Target, the chaperone NapD from Burkholderiales: MGLRRLDLSADHRGLARMTRKTQAVDEIHIAGVIVHTRQPHTVAACSAMDALEGMDVAQFSPEGRVVAVVEAPSAGAVMDLLDQVRGIEGVLNVALVYQHAEPADAMNEEMGP

Starting binder, a nanobody: QVQLQESGGGLVQAGGSLRLSCAASGNIDSTSGTGWYRQAPGKERELVAGILDDGRTLYADSVKGRFTISRDNAKNTVYLQMNSLKPEDTAVYYCAVDTEDDDDPTSYDSYWGQGTQVTVSS

A model of the two together, with the target as the first chain:
């Protein structure tokens, strides 16, 4: 598959819009997910999930159930990450168990007086 | 192709310790993490501990605080230190790795060791 980063202009446009300070409030989306895996693929699946930006594997059970936390800039980005997880070998199911958004304005990213 | 050799099992009294080793050889460049599994007679094989590519570790609740997984990259060997052993830990212990499949990047080839017996007497 040669369709890696083929639309670089969209990525650059997203970055450029961030630097123009047109945002009123940004949000950070946090989701808890449960991923069911088939043995022996649990550890490989955990490694693949942990390599995804915004995803952090927290624990597993002996049956191959994995708990992970997702942080992403939008609900769409959360869902895109879950879709990537569904494509990992050995993943049987991905269940979103909670999701919420927090305002990012507490960080005051460019605020000076 | 990957070959795995477990060692370090044996008979030990409850409260004792053993260290298992899983030495990997062959085409190991594409391996994805290592898991330790165990299977007691009449039960299904269960995941006990895993060590991820970046070195983070995960444990089943039944062994947390008693078992420690670690890796020596120079020797291509993963260890399972088992302390405070209980009769319920009696099982054949297996290590397993997956490798990425060049023909299908969405799948893995899985490799298992032959197993090493751990017996904990009461």
């Amino acid at each position: 598959m040669g369709l890696r980063r083929l639309d670089l202009s969209a990525d650059h446009r997203g970055l450029a819009r961030m630097t123009r300070k047109t945002q009123a409030v940004d949000e950070i989306h946090i989701a808890g997910v449960i991923v069911h895996t088939r043995q022996p693929h649990t550890v490989a699946a955990c490694s693949a999930m942990d390599a995804l930006e915004g995803m952090d594997v927290a624990q597993f059970s002996p049956e191959g159930r994995v708990v992970a936390v997702v942080e992403a800039p939008s609900a769409g980005a959360v869902m895109d990450l879950l879709d990537q997880v569904r494509g990992i070998e050995g993943v049987l199911n991905v269940a979103l168990v909670y999701q919420h958004a927090e305002p990012a304005d507490a960080m005051n990213e460019e605020m000076g007086p | 192709q990957v070959q795995l050799q477990e060692s370090g099992g044996g008979l030990v009294q409850a409260g004792g310790s053993l260290r298992l080793s899983c030495a990997a050889s062959g085409n190991i460049d594409s391996t994805s993490g290592t898991g330790w599994y165990r299977q007691a007679p009449g039960k299904e094989r269960e995941l006990v501990a895993g060590i991820l590519d970046d070195g983070r570790t995960l444990y089943a609740d039944s062994v947390k605080g008693r078992f420690t997984i670690s890796r020596d990259n120079a020797k291509n060997t993963v260890y399972l230190q088992m302390n405070s052993l209980k009769p319920e830990d009696t099982a054949v212990y297996y290590c397993a790795v997956d490798t990425e499949d060049d023909d299908d990047p969405t799948s893995y080839d899985s490799y298992w060791g032959q197993g090493t017996q751990v017996t904990v007497s009461s």

The site comprised target residues Gln39 to Leu52, largely helical, the strand from Val57 leading to Pro62, and a patch from Gln84 to Glu89. Numbering is sequential along each chain, not by an antibody scheme. Binding was never measured; all structures and effects are computed predictions. Each variant was built on and compared with the reference, the best design up to that point.

T34V altered binder Thr34, in CDR1, which grazed target Val43. The predicted hold on the target loosened. Valine made the same marginal contact, while binder Asp53 lost its backbone hydrogen bond to target Ser47 and binder Ser32 gained one. The local contacts did not explain the decline.

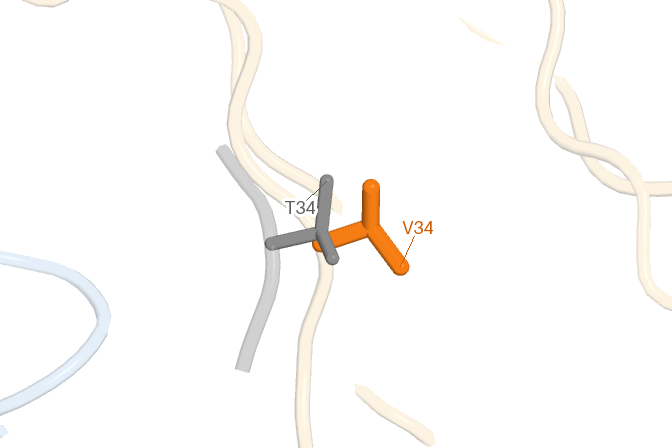
T34V, with no target residue near enough to draw; close-ups show old side chains in gray, new ones in orange and target residues in blue. Dashes in these pictures mark polar contacts in a single prediction; the text follows the consensus of the predictions, so the two can differ.

Y108Q replaced a CDR3 tyrosine lying against target Ala44 and Glu89. For predicted binding, it was detrimental. Glutamine only brushed target His41 and Glu89, suggesting that the broad ring had supplied useful packing.

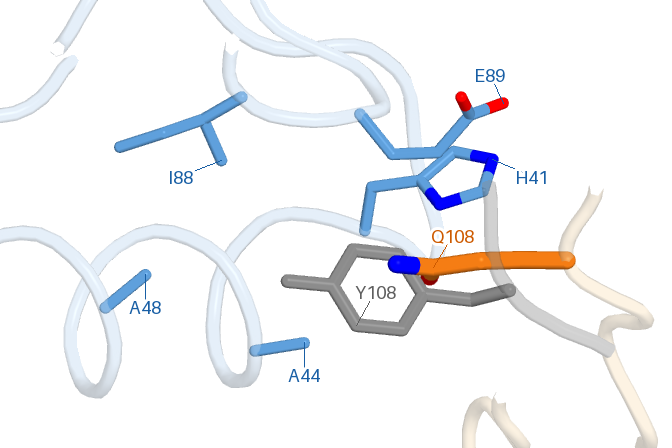
Y108Q with target His41, Ala44, Ala48, Ile88 and Glu89.

Y59M changed a CDR2 tyrosine at the edge of target Phe60. Predicted affinity was lost. Methionine was equally peripheral, but binder Arg45 lost its backbone hydrogen bond to target Gln39, so the effect may have been indirect.

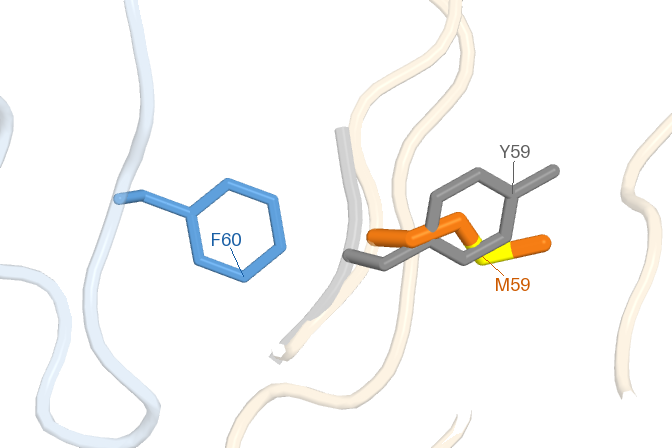
Y59M with target Phe60.

D54E/D98Y/T106R altered binder Asp54, near the like charge of target Asp50; Asp98, hydrogen-bonded to target His41 and touching Ala44; and Thr106, skimming target Gly87 and Glu89. The modelled hold loosened. Glu54 had no lasting contact, Arg106 reached target Ile88, and Tyr98 bonded to the backbone of target Pro40 instead of His41. Losing the histidine bond may have outweighed the gains.

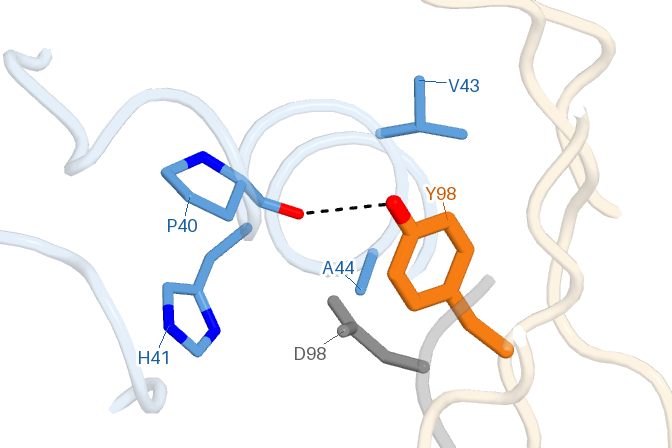
D98Y with target Pro40, His41, Val43 and Ala44.

G35L/L58M/S107N replaced binder Leu58, which rested on target Cys46 and Phe60, along with Gly35 and Ser107, marginal to target Val43 and Glu89, respectively. The set was strongly detrimental to predicted binding. No reliable complex emerged. Leucine may have been too bulky at position 35, though no change was isolated.

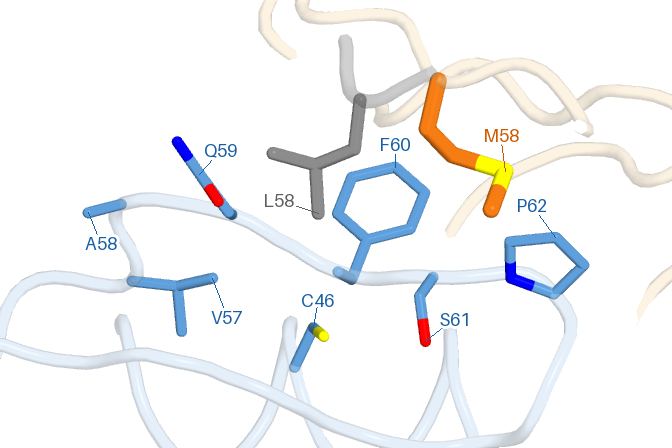
L58M with target Cys46 and Val57 through Pro62.

G50L/D54M/L58G changed binder Gly50, just within reach of target Val43 and Phe60, together with Asp54 and Leu58. Computed affinity fell. Leu50 settled against both hydrophobic residues and Met54 removed a like charge, but Gly58 gave up most of the leucine's packing. Binder Leu47 also lost its backbone bond to target Pro62, so the added bulk may have displaced the framework.

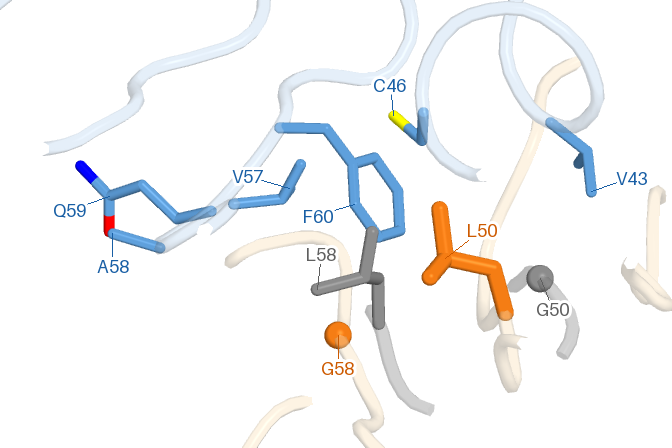
L58G and G50L with target Val43, Cys46 and Val57 through Phe60.

D98E lengthened the CDR3 acid that bonded to target His41. The predicted hold loosened sharply. The binder could not be placed with confidence, suggesting that charge alone was insufficient and reach mattered.

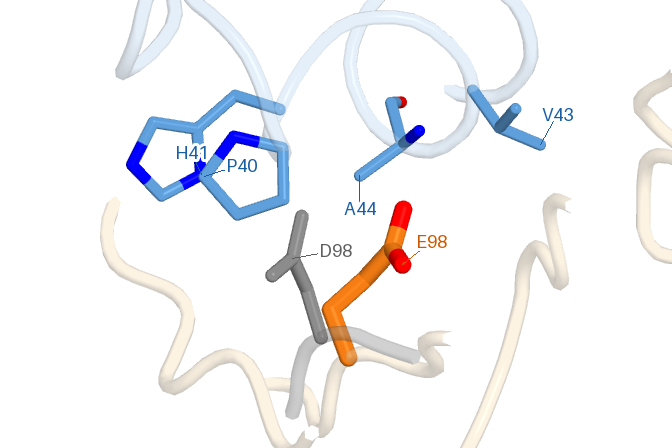
D98E, overlaid on the reference pose, with target Pro40, His41, Val43 and Ala44.

D98N turned the same His41-bonded aspartate into an amide. For predicted binding, this was highly detrimental. Placement was again uncertain. Aspartate's charge and length probably both suited the histidine; the earlier tyrosine variant may have compensated partly through other contacts.

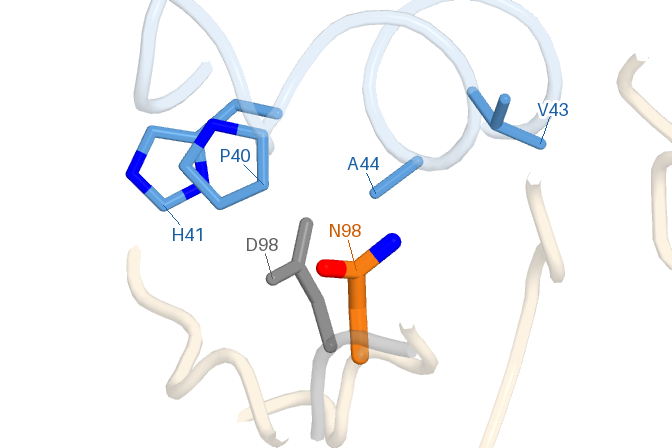
D98N, overlaid on the reference pose, with target Pro40, His41, Val43 and Ala44.

S107E changed the CDR3 serine bordering target Glu89. Predicted affinity was lost. Glutamate found no stable partner, and framework contacts with target Gln39 and Pro62 thinned despite gains elsewhere in CDR3. Repulsion from Glu89 was a plausible cause.

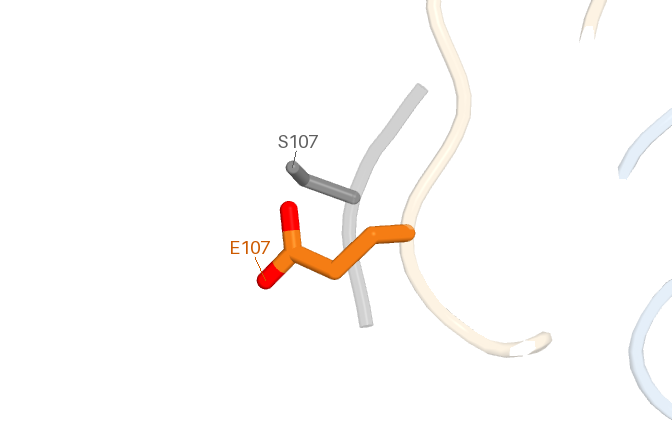
S107E, with the reference binder overlaid on the new pose and no target residue near enough to draw.

L58R/Y59L/Y108V replaced binder Leu58 and Tyr59, beside target Phe60, and Tyr108, over target Ala44. The modelled hold loosened greatly. No dependable pose was found, perhaps because a charge entered a hydrophobic patch while a useful ring was removed.

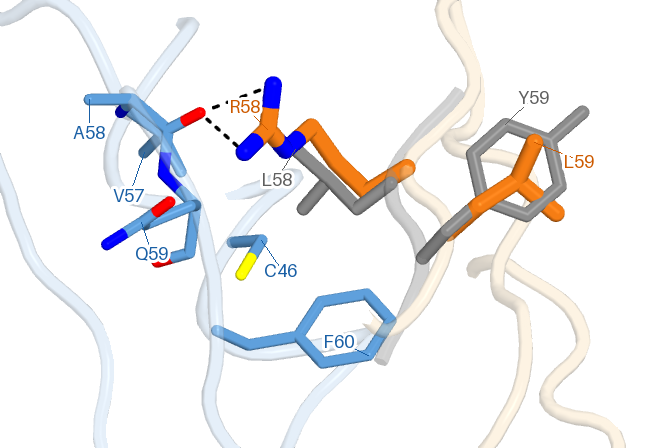
L58R and Y59L with target Cys46 and Val57 through Phe60.

T34K/L52I/T106D altered binder Leu52, in CDR2 against target Cys46 and Asp50, and the peripheral Thr34 and Thr106. For predicted binding, the set was severely detrimental. Ile52 kept its contacts and added target Ser47, Lys34 stayed marginal, and Asp106 formed a backbone bond with target Glu89. These contacts did not explain the loss, although another acid near Glu89 may have contributed.

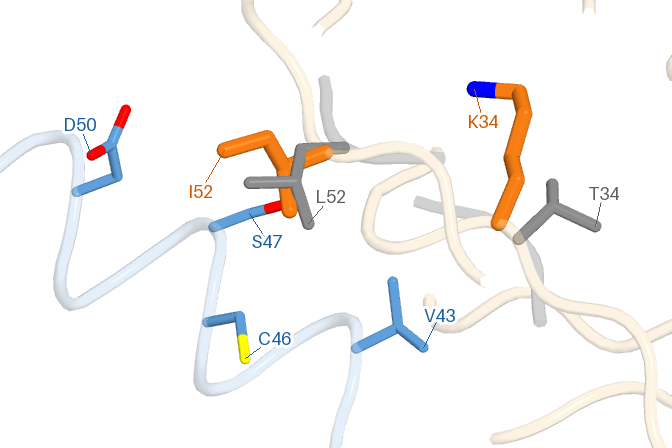
L52I and T34K with target Val43, Cys46, Ser47 and Asp50.

D53N neutralized a CDR2 residue with a backbone hydrogen bond to target Ser47. Computed affinity declined. Asparagine disengaged, and framework bonds to target Gln39 and Pro62 disappeared. The aspartate may have helped shape the loop.

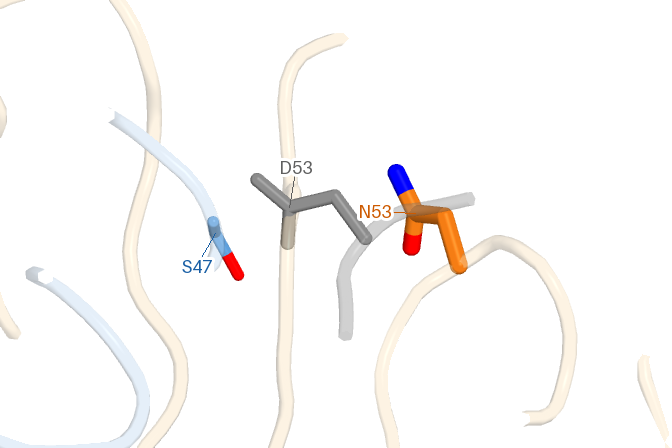
D53N with target Ser47.

G35S gave a side chain to the CDR1 glycine near target Val43. The predicted hold loosened markedly. Serine added no real packing, and the same framework bonds were lost. A hydroxyl was probably a poor neighbor for the nonpolar valine.

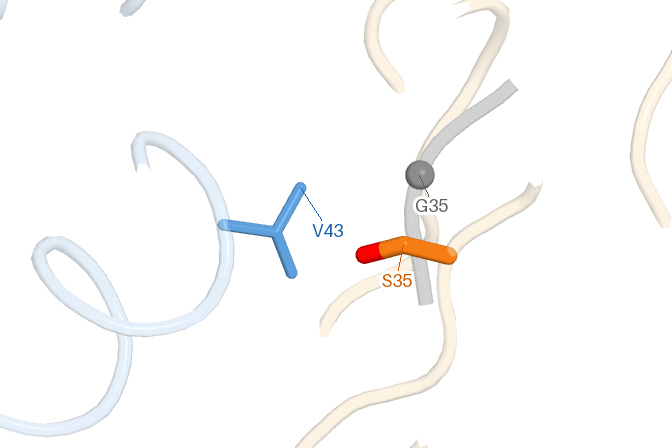
G35S with target Val43.

R56N replaced a CDR2 arginine that formed salt bridges with target Asp50 and Asp56. For predicted binding, it was beneficial, and the variant became the reference. Asparagine hydrogen-bonded to Asp50. The contacts did not account for the gain, though exposed salt bridges often contribute little, and a shorter side chain costs less to immobilize.

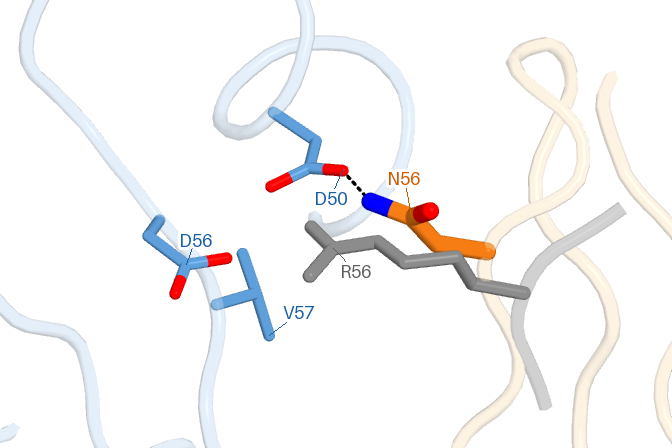
R56N with target Asp50, Asp56 and Val57.

D101I changed a CDR3 aspartate with no persistent target contact. Predicted affinity was gained, and the change was retained alongside R56N. Isoleucine also stayed clear of the target, but binder Tyr108 gained backbone-mediated hydrogen bonds with target Ala44 and Glu89. Removing a charge from this very acidic loop may have let it settle better.

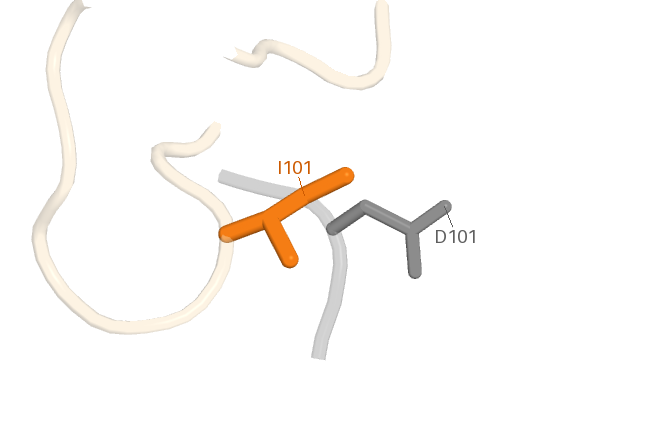
D101I, with the preceding binder overlaid on the new pose and no target residue near enough to draw.

G35A/T106Y/S107T altered binder Gly35, near target Val43; Thr106, now against target Gly87; and Ser107, bordering target Glu89. The modelled hold tightened, and all three changes entered the reference. Ala35 met Val43 with a methyl group, plausibly a better match than serine's hydroxyl. Tyr106 covered target Ala48, Gly87 and Ile88, hydrogen-bonded to Gln84 and paired backbones with Glu89, while Thr107 remained marginal. The tyrosine added the most contact, but its contribution was not isolated.

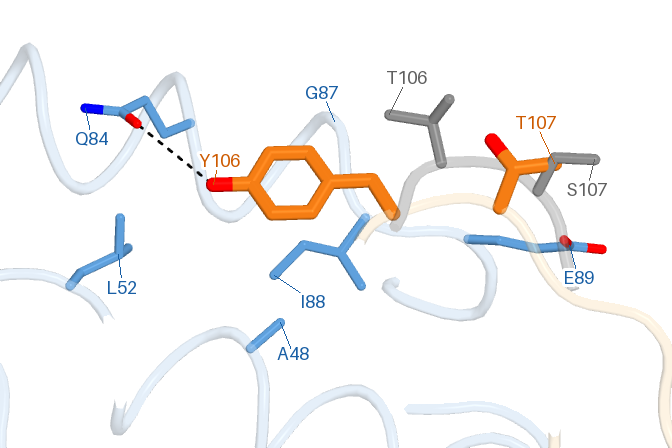
T106Y and S107T with target Ala48, Leu52, Gln84, Gly87, Ile88 and Glu89.

S32V/L58Y/Y106F changed binder Ser32, against target Ala44; Leu58, against target Cys46, Val57 and Phe60; and Tyr106, bonded to target Gln84. The set was strongly detrimental to predicted binding. Val32 still met Ala44, and Phe106 kept its packing but not the Gln84 bond. Tyr58 left Cys46 and bonded to target Asp50, while binder Leu52 lost both residues. The missing hydroxyl and crowding within CDR2 were both possible causes.

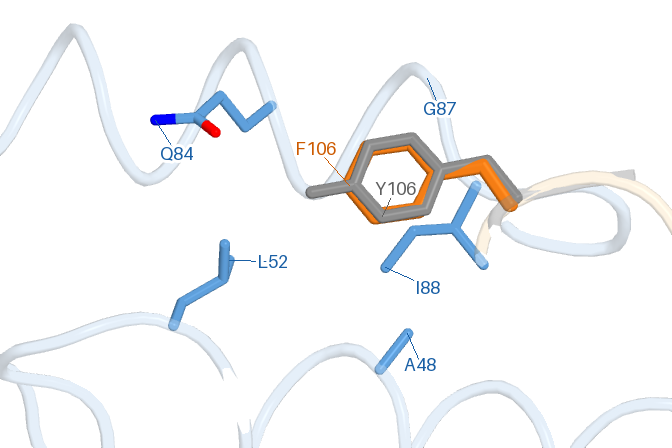
Y106F with target Ala48, Leu52, Gln84, Gly87 and Ile88.

L52P/D54E/S110D replaced binder Leu52, spanning target Cys46, Ser47 and Asp50; Asp54, near that same acid; and Ser110, against target Pro40. Much predicted affinity was lost. No credible arrangement emerged. Proline may have distorted CDR2, although either new acid could share responsibility.

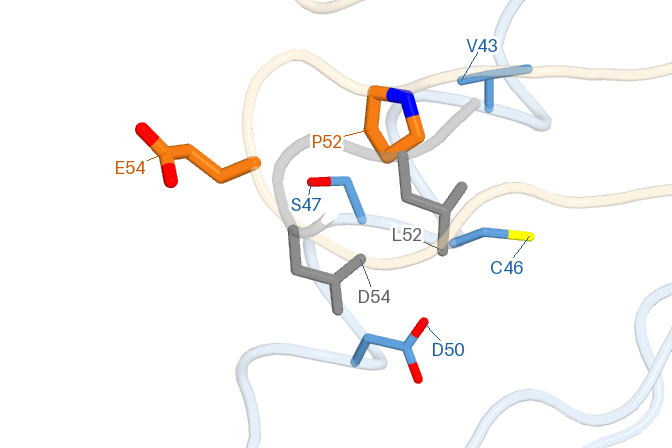
L52P and D54E with target Val43, Cys46, Ser47 and Asp50.

S32K/I51L/L58I altered binder Ser32, on target Ala44; Ile51, grazing target Val43; and Leu58, between the target's helix and strand. The predicted hold was essentially unchanged, and the reference stood. Lys32 extended to target Ser47 and Ala48, Leu51 stayed marginal, and Ile58 retained only Phe60. Gains and losses may have cancelled.

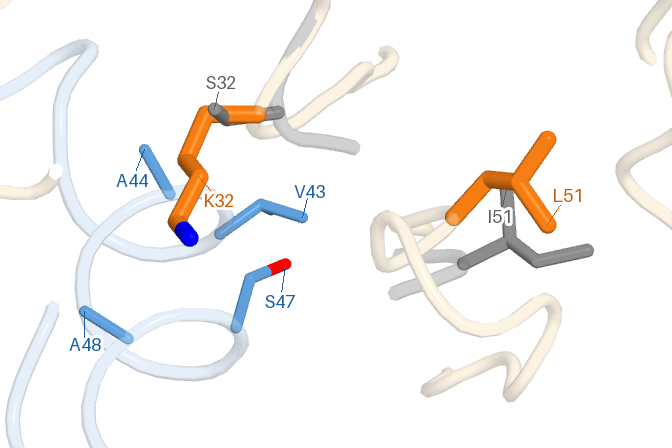
S32K and I51L with target Val43, Ala44, Ser47 and Ala48.

The best design carried G35A/R56N/D101I/T106Y/S107T, with a confidently modelled interface and predicted binding far better than at the start.

Final binder: QVQLQESGGGLVQAGGSLRLSCAASGNIDSTSGTAWYRQAPGKERELVAGILDDGNTLYADSVKGRFTISRDNAKNTVYLQMNSLKPEDTAVYYCAVDTEIDDDPYTYDSYWGQGTQVTVSS

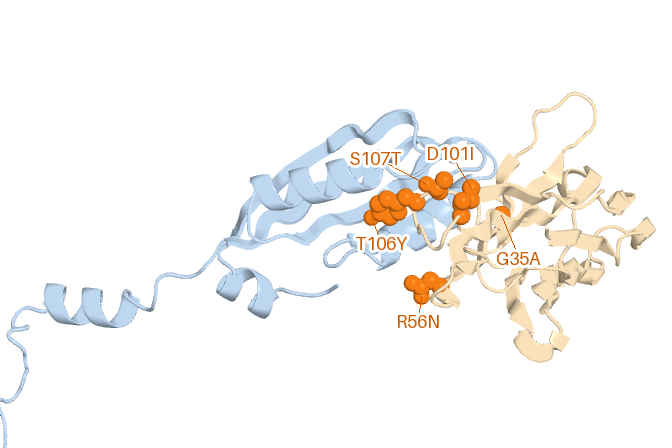
The final complex, with the target pale blue, the binder pale orange and side chains differing from the start as orange spheres.

The predictions favored a binder that covered the target helix with close-fitting side chains. Framework Tyr37, Arg45, Leu47 and Trp112 formed a base across target Gln39, Pro40, Phe60 and Pro62. Target His41 was best matched by aspartate at binder position 98, and target Asp50 by asparagine at 56. Leucines at 52 and 58 suited the surface around target Cys46 and Phe60, and tyrosine at 108 suited Ala44 and Glu89. Isoleucine improved on aspartate at 101 without touching the target. Alanine at 35 and tyrosine at 106 were favored as part of a joint change, facing target Val43 and the Gln84–Glu89 patch, respectively.

The predictions disfavored serine at binder position 35, even conservative replacements of Asp53 or Asp98, loss of the rings at 59 or 108, and added acid near target Glu89. Additional contacts alone did not ensure better predicted binding.